Q: The target is a ThiS family protein from Planctomycetaceae: MPIHVELFGIPRQRAGVKELDVTAGDLQSLLLAIGRELPQLLDVCLDHDGRLKSGYLANINGRAFVTAAETPLTDGDNVLILSADAGG

The starting nanobody, numbered sequentially along its chain, is: EVQLVESGGGVVQPGGSLRLSCAASGFTISNYWMYWYRQAAGIERELIAAIFDGNRTFYVDSVKGRFTISRDNSENTMYLQMNSLRAEDTGLYYCARSEAYRYGRDYIYEVDSWGQGTLVTVSS

Computed backbone of the complex, before any changes:
């Protein structure tokens, strides 16, 4: 079972899709894989080292917001990638 | 002691509106990221809305455009305005707060406090 990724805000707008499935064992690996699949997100919400740029957050299974690259992921996890900035 | 108390739930017809309140005590709500979750029968609680610092917000797709999270710092109370309610919105609604703690050079924001929940039933 892969990781289910949902994109919101600027990540969704720039990616042109709202979701994708990715195989990864931690947040950094996930973000690197997303950058390979959706290179239009690089230098927007992702850097080339598998980290989120300032203003963007990952949420794991609806329970925790994280930025830590080493955060472990398990097959079947849901990860939300979103813009932390909002006008409302 | 940190306490969160939800109110405002009830029975409403599809298309109706409700406003939920989350009264906080033991902390100042403007200093914390806060959330609304809901739990339908037999399902784990799901995040539906968040309010961050500077009143920045986030909504999941199923509620975006219909629900509005807000807070009134003078009343130390968070709200969820729910419009255009649907049967699938039925459930127990919880407000929540997260603490931040360091994890390496990064932060993790885990929910550390929950209210008791307020029941919303949408039925015709």
């Amino acid at each position: 079972m892969p990781i289910h990724v949902e994109l919101f805000g600027i990540p969704r707008q720039r990616a042109g899709v709202k979701e994708l499935d990715v195989t990864a064992g931690d947040l950094q690996s996930l973000l690197l894989a997303i950058g390979r699949e959706l290179p239009q997100l690089l230098d927007v919400c992702l850097d080339h080292d598998g980290r989120l740029k300032s203003g963007y957050l990952a949420n794991i299974n609806g329970r925790a917001f994280v930025t830590a690259a080493e955060t472990p992921l398990t097959d079947g996890d849901n990860v939300l990638i979103l813009s932390a900035d909002a006008g409302g | 002691e940190v306490q969160l108390v939800e109110s405002g739930g009830g029975v409403v017809q599809p298309g109706g509106s409700l406003r939920l309140s989350c009264a906080a005590s033991g902390f100042t709500i403007s200093n914390y990221w806060m959330y609304w979750y809901r739990q339908a029968a037999g399902i784990e609680r799901e995040l539906i809305a968040a309010i961050f610092d500077g009143n920045r917000t986030f909504y999941v797709d199923s509620v975006k455009g219909r629900f509005t999270i807000s807070r009134d710092n003078s009343e130390n109370t968070m709200y969820l305005q729910m419009n255009s309610l649907r049967a699938e919105d039925t459930g127990l609604y919880y407000c929540a707060r997260s603490e931040a703690y360091r994890y390496g050079r990064d932060y993790i924001y885990e929910v550390d406090s929950w209210g008791q929940g307020t029941l919303v039933t949408v039925s015709s």

A: All structures and outcomes here are predictions, with no measured affinities behind them.

Q: The first step is I108→M/V111→E, in the binder's CDR3. How does it fare?

A: The pair underperforms the start in silico. Binder I108 originally rests against target V66, while binder V111 only grazes target R63. The variant cannot be placed reliably on the target, and neither edit can be blamed alone.

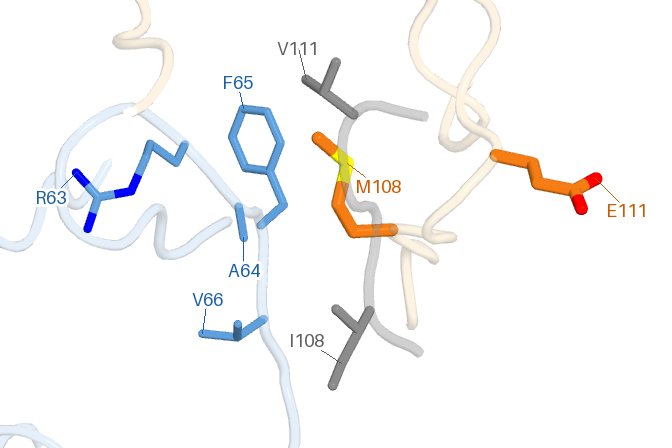
Binder edits I108→M/V111→E near target R63, F65 and V66, with old side chains gray, new ones orange and target residues blue. Dashes in these pictures mark polar contacts in a single prediction; the description keeps to bonds found in a majority of the models.

Q: What about D106→P, in the same loop?

A: It is computed to be strongly unfavorable. Binder D106 forms a salt bridge with target R51, hydrogen-bonds to target T67 and lies against T67 and A68. No dependable complex emerges with proline, which lacks the charge and may also distort the loop by restricting its backbone.

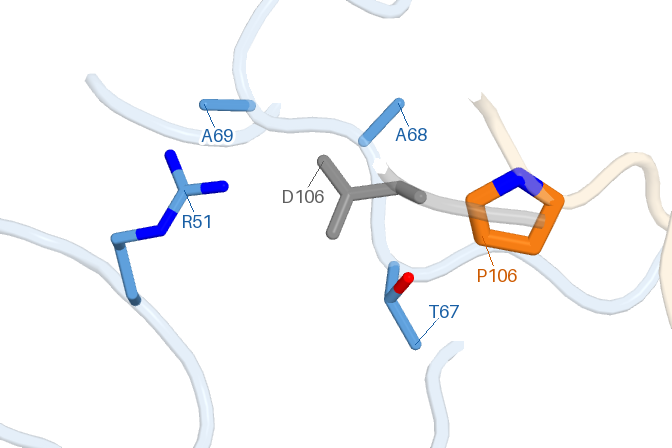
Binder D106→P, overlaid on the earlier pose, with target R51, T67 and A68.

Q: And F52→L, in CDR2?

A: That underperforms by a wide margin in silico. Binder F52 covers a hydrophobic patch formed by target L57 and F65, and the variant's placement is uncertain. Leucine is hydrophobic too, so the ring's size and flat shape probably matter.

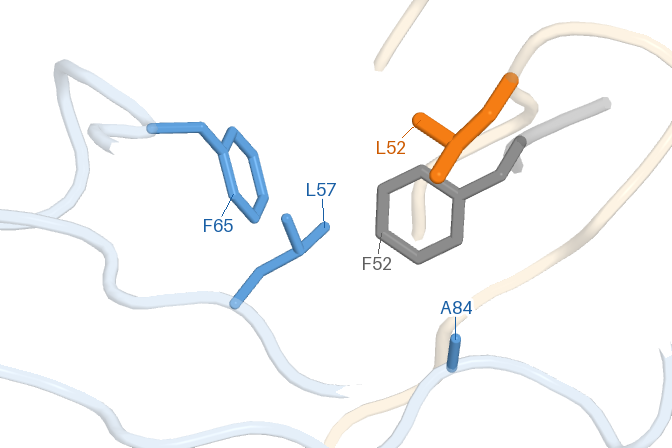
Binder F52→L beside target L57, F65 and A84.

Q: What does Y103→L do in CDR3?

A: It comes out about level in silico, so the start remains the running best. Leucine touches target A68 just as tyrosine does, suggesting that this contact needs no aromatic ring. Elsewhere, binder D61 is no longer near the like-charged target E6, with no evident net benefit.

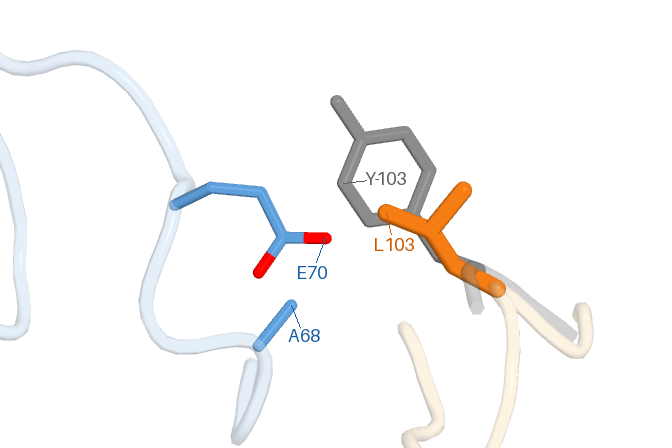
Binder Y103→L with target A68 and E70.

Q: How does F58→V, in CDR2, compare?

A: The edit is computed to be unfavorable. Binder F58 nestles against target F8, L80 and L82, all hydrophobic strand residues. Valine is probably too short to span them, though there is no trustworthy model of its contacts.

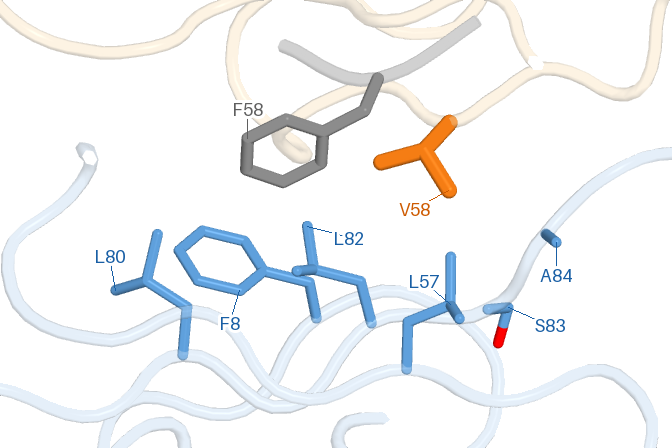
Binder F58→V near target F8, L57, L80 and L82.

Q: What happens with F52→I?

A: Isoleucine underperforms in silico. The complex is too uncertain to interpret, but a branched aliphatic side chain plausibly fits target L57 and F65 less well than the ring does.

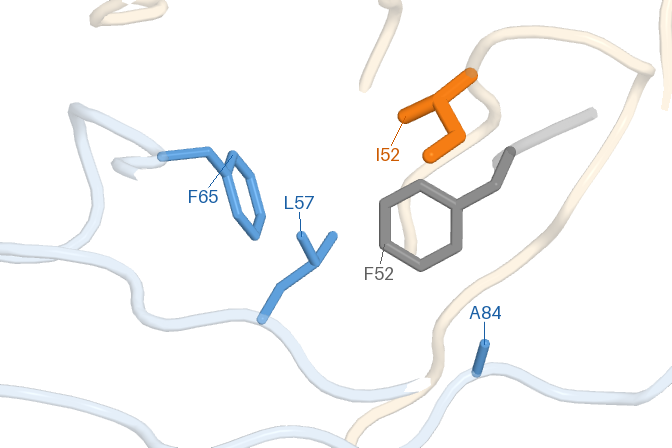
Binder F52→I facing target L57, F65 and A84.

Q: And the combination F52→V/D106→Y?

A: Together they are computed to be highly unfavorable, and the start stays in place. The binder gives up both the ring that meets target L57 and F65 and the charge that pairs with target R51. Either loss could contribute, and the variant has no well-defined binding geometry.

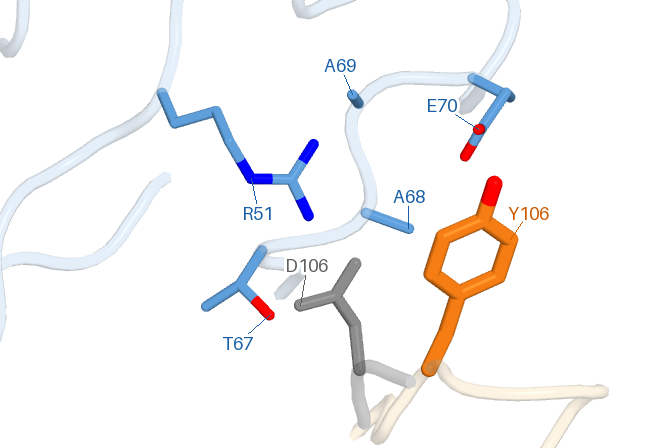
Binder D106→Y, overlaid on the earlier pose, with target R51, T67, A68 and E70.

Q: What comes of Y107→S, in CDR3?

A: It outperforms the start in silico and becomes the running best. The tyrosine only brushes target F65, V66 and T67, whereas binder S107 hydrogen-bonds to T67 through its main chain, including a backbone-to-backbone link. A smaller side chain may let the loop settle closer.

Elsewhere, binder N55 and T57 gain backbone hydrogen bonds with target G87 and D85, respectively, and binder K64 gains a salt bridge with D85. Binder L47 loses contact with target F65, as does binder R56 with target D85, and binder D61 no longer sits near target E6.

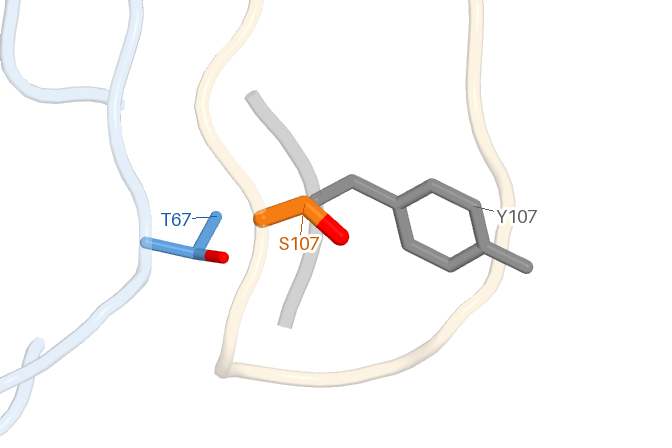
Binder Y107→S next to target T67.

Q: With S107 carried forward, how does Y59→L in CDR2 do?

A: In silico, it underperforms the running best. Binder Y59 only skims target F8, and leucine makes no consistent target contact, so the local contacts explain little. The effect may be indirect: binder R105 loses its contact with target R51 and its hydrogen bond to target T67, although binder L47, D61 and Y103 pick up contacts with target F65, F8 and E70, respectively.

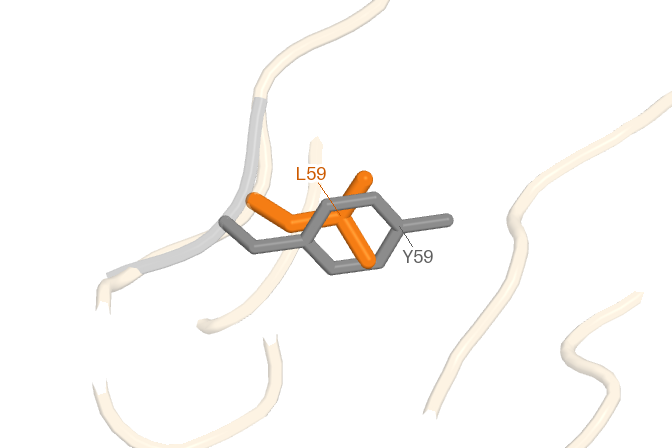
Binder Y59→L, with no target residue close enough to be drawn.

Q: What about Y109→H, in CDR3?

A: This edit is computed to be favorable and joins S107 in the running best. Histidine keeps the backbone hydrogen bond with target F65 but gives up tyrosine's packing against it. Relative to the previous running best, binder D106 gains a hydrogen bond to target T67, while those from binder N55 to target G87 and binder R105 to target T67 disappear. This mixed exchange does not clearly explain the gain.

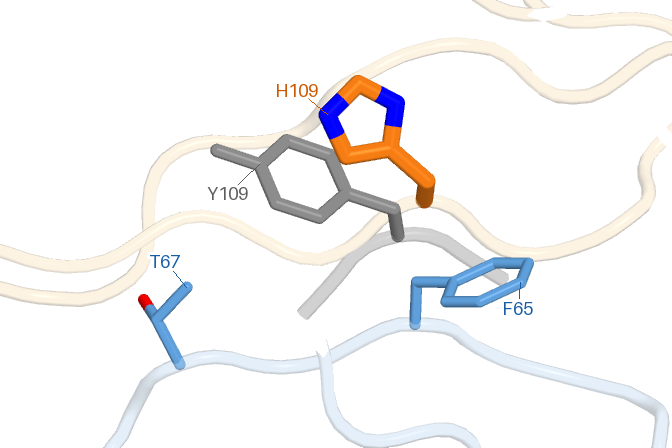
Binder Y109→H with target F65 and T67.

Q: How does W33→Q, in CDR1, turn out?

A: It underperforms severely in silico. Binder W33 lies against target L57 and F65, sharing that patch with binder F52. The variant has no reliable placement, and a smaller, polar glutamine presumably cannot replace the broad indole surface.

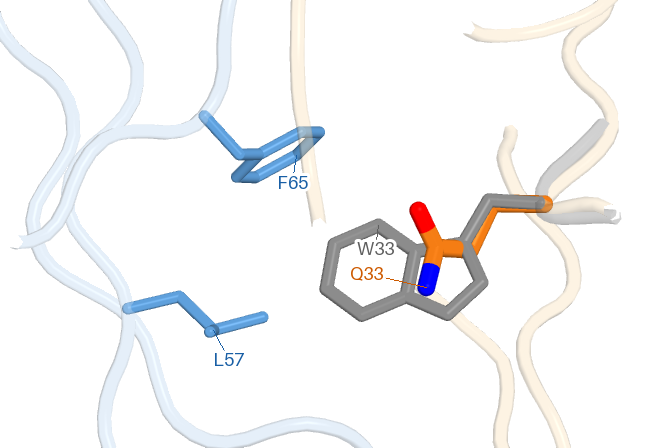
Binder W33→Q, overlaid on the earlier pose, with target L57 and F65.

Q: And F52→E?

A: Glutamate is computed to be very unfavorable. In the running best, binder F52 contacts target L57, F65 and A84, whereas glutamate hardly reaches L57. Binder F58 also trades target F8 and L80 for L57 and S83, and the salt bridge from binder K64 to target D85 is lost. Replacing the ring with a charge beside a hydrophobic patch seems to unsettle the surrounding interface.

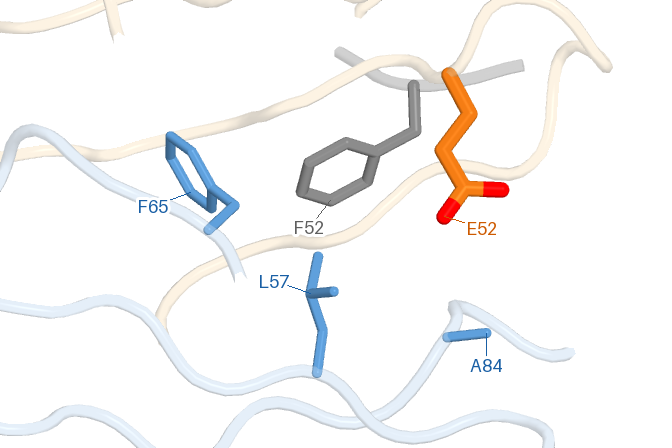
Binder F52→E near target L57, F65 and A84.

Q: What is the effect of T57→I, in CDR2?

A: It greatly underperforms the running best in silico. Binder T57 shares a backbone hydrogen bond with target D85. Isoleucine could in principle make the same bond, so its extra bulk or missing hydroxyl may disturb the local conformation. Without a credible model of the variant complex, the cause stays open.

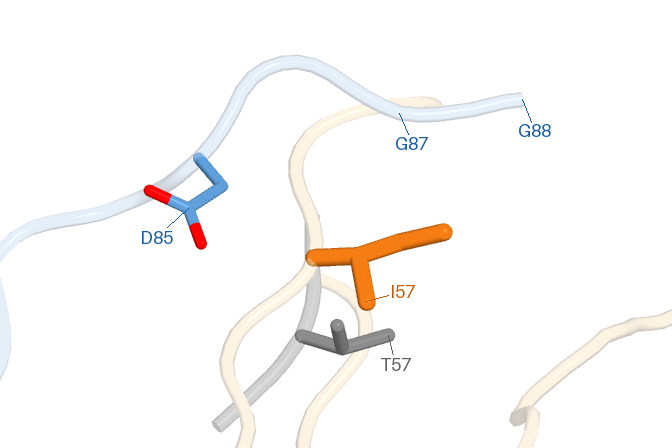
Binder T57→I with target D85, G87 and G88.

Q: How about Y35→I, in CDR1?

A: That step is computed to be unfavorable. Both side chains touch target F65, but binder D106 loses its hydrogen bond to target T67. Binder L47, N55 and R56 regain contacts with target F65, G87 and D85, respectively, without making up the difference. Tyrosine may simply fit against the target's ring better.

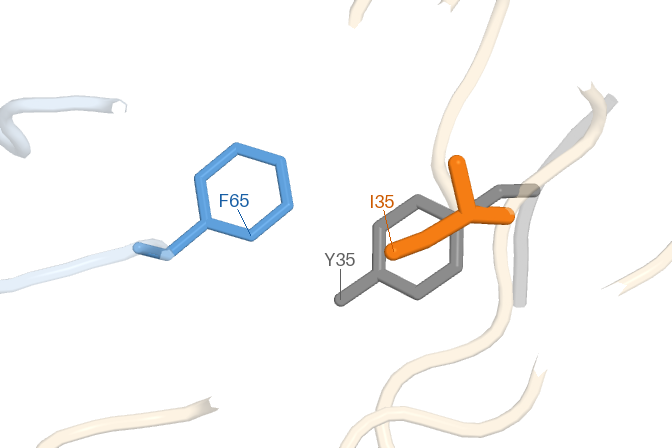
Binder Y35→I beside target F65.

Q: What does F52→I do now that S107 and H109 are present?

A: It underperforms again in silico, this time by a large margin. The ring that meets target L57, F65 and A84 is gone, and no convincing arrangement emerges. The CDR3 edits apparently do not make that phenylalanine dispensable.

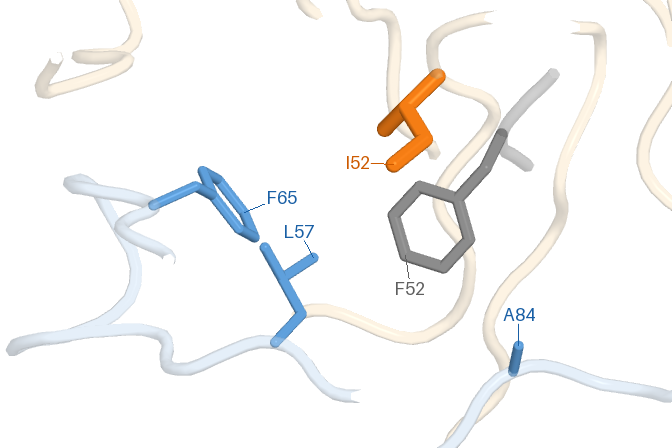
Binder F52→I with target L57, F65 and A84.

Q: And Y101→Q/I108→V, both in CDR3?

A: The pair outperforms the running best in silico, and both edits are kept. Binder position 101 has no persistent target contact before or after, and binder V108 rests on target V66 as isoleucine does. These contacts do not account for the improvement, and neither edit can be credited separately.

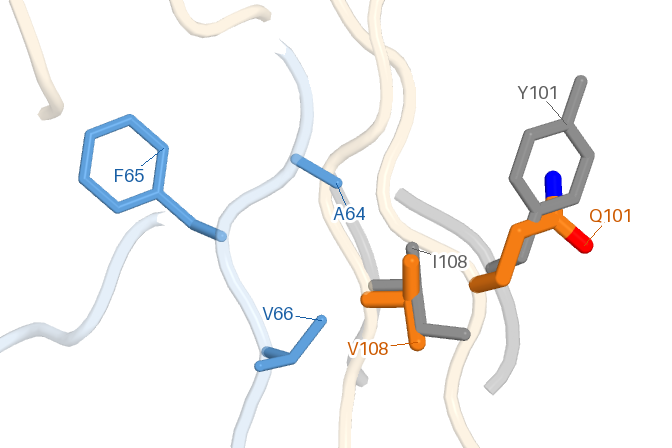
Binder Y101→Q/I108→V, shown with target A64, F65 and V66.

Q: Which variant ranks highest overall?

A: The one carrying Y101→Q/Y107→S/I108→V/Y109→H. It far outperforms the start in silico, and its interface is predicted with confidence.

Its sequence is: EVQLVESGGGVVQPGGSLRLSCAASGFTISNYWMYWYRQAAGIERELIAAIFDGNRTFYVDSVKGRFTISRDNSENTMYLQMNSLRAEDTGLYYCARSEAQRYGRDSVHEVDSWGQGTLVTVSS

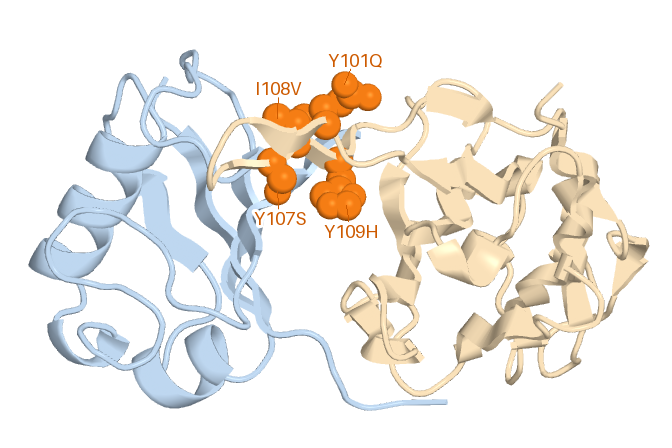
The whole final complex, with the target pale blue, the binder pale orange and side chains that differ from the start as orange spheres.

Q: What does this target want from a binder?

A: The predictions favor aromatic side chains over its hydrophobic strands: binder W33 and F52 on target L57 and F65, binder Y35 on target F65, and binder F58 on target F8, L80 and L82. Around that core, the modelled interface has complementary charges, with binder D106, D61 and K64 pairing with target R51, R12 and D85, respectively.

They also favor close backbone pairing, in which binder T57, S107, H109 and V111 hydrogen-bond to target D85, T67, F65 and R63, in that order. On the binder, a small serine suits 107, histidine is preferred to tyrosine at 109, valine suffices at 108, and 103 accepts either leucine or tyrosine.

The predictions argue against aliphatic or acidic replacements for binder F52, trading the rings at 33, 35 or 58 for smaller side chains, and proline at 106. They also disfavor isoleucine at binder 57 and leucine at 59, even though the original side chains there show little direct contact with the target.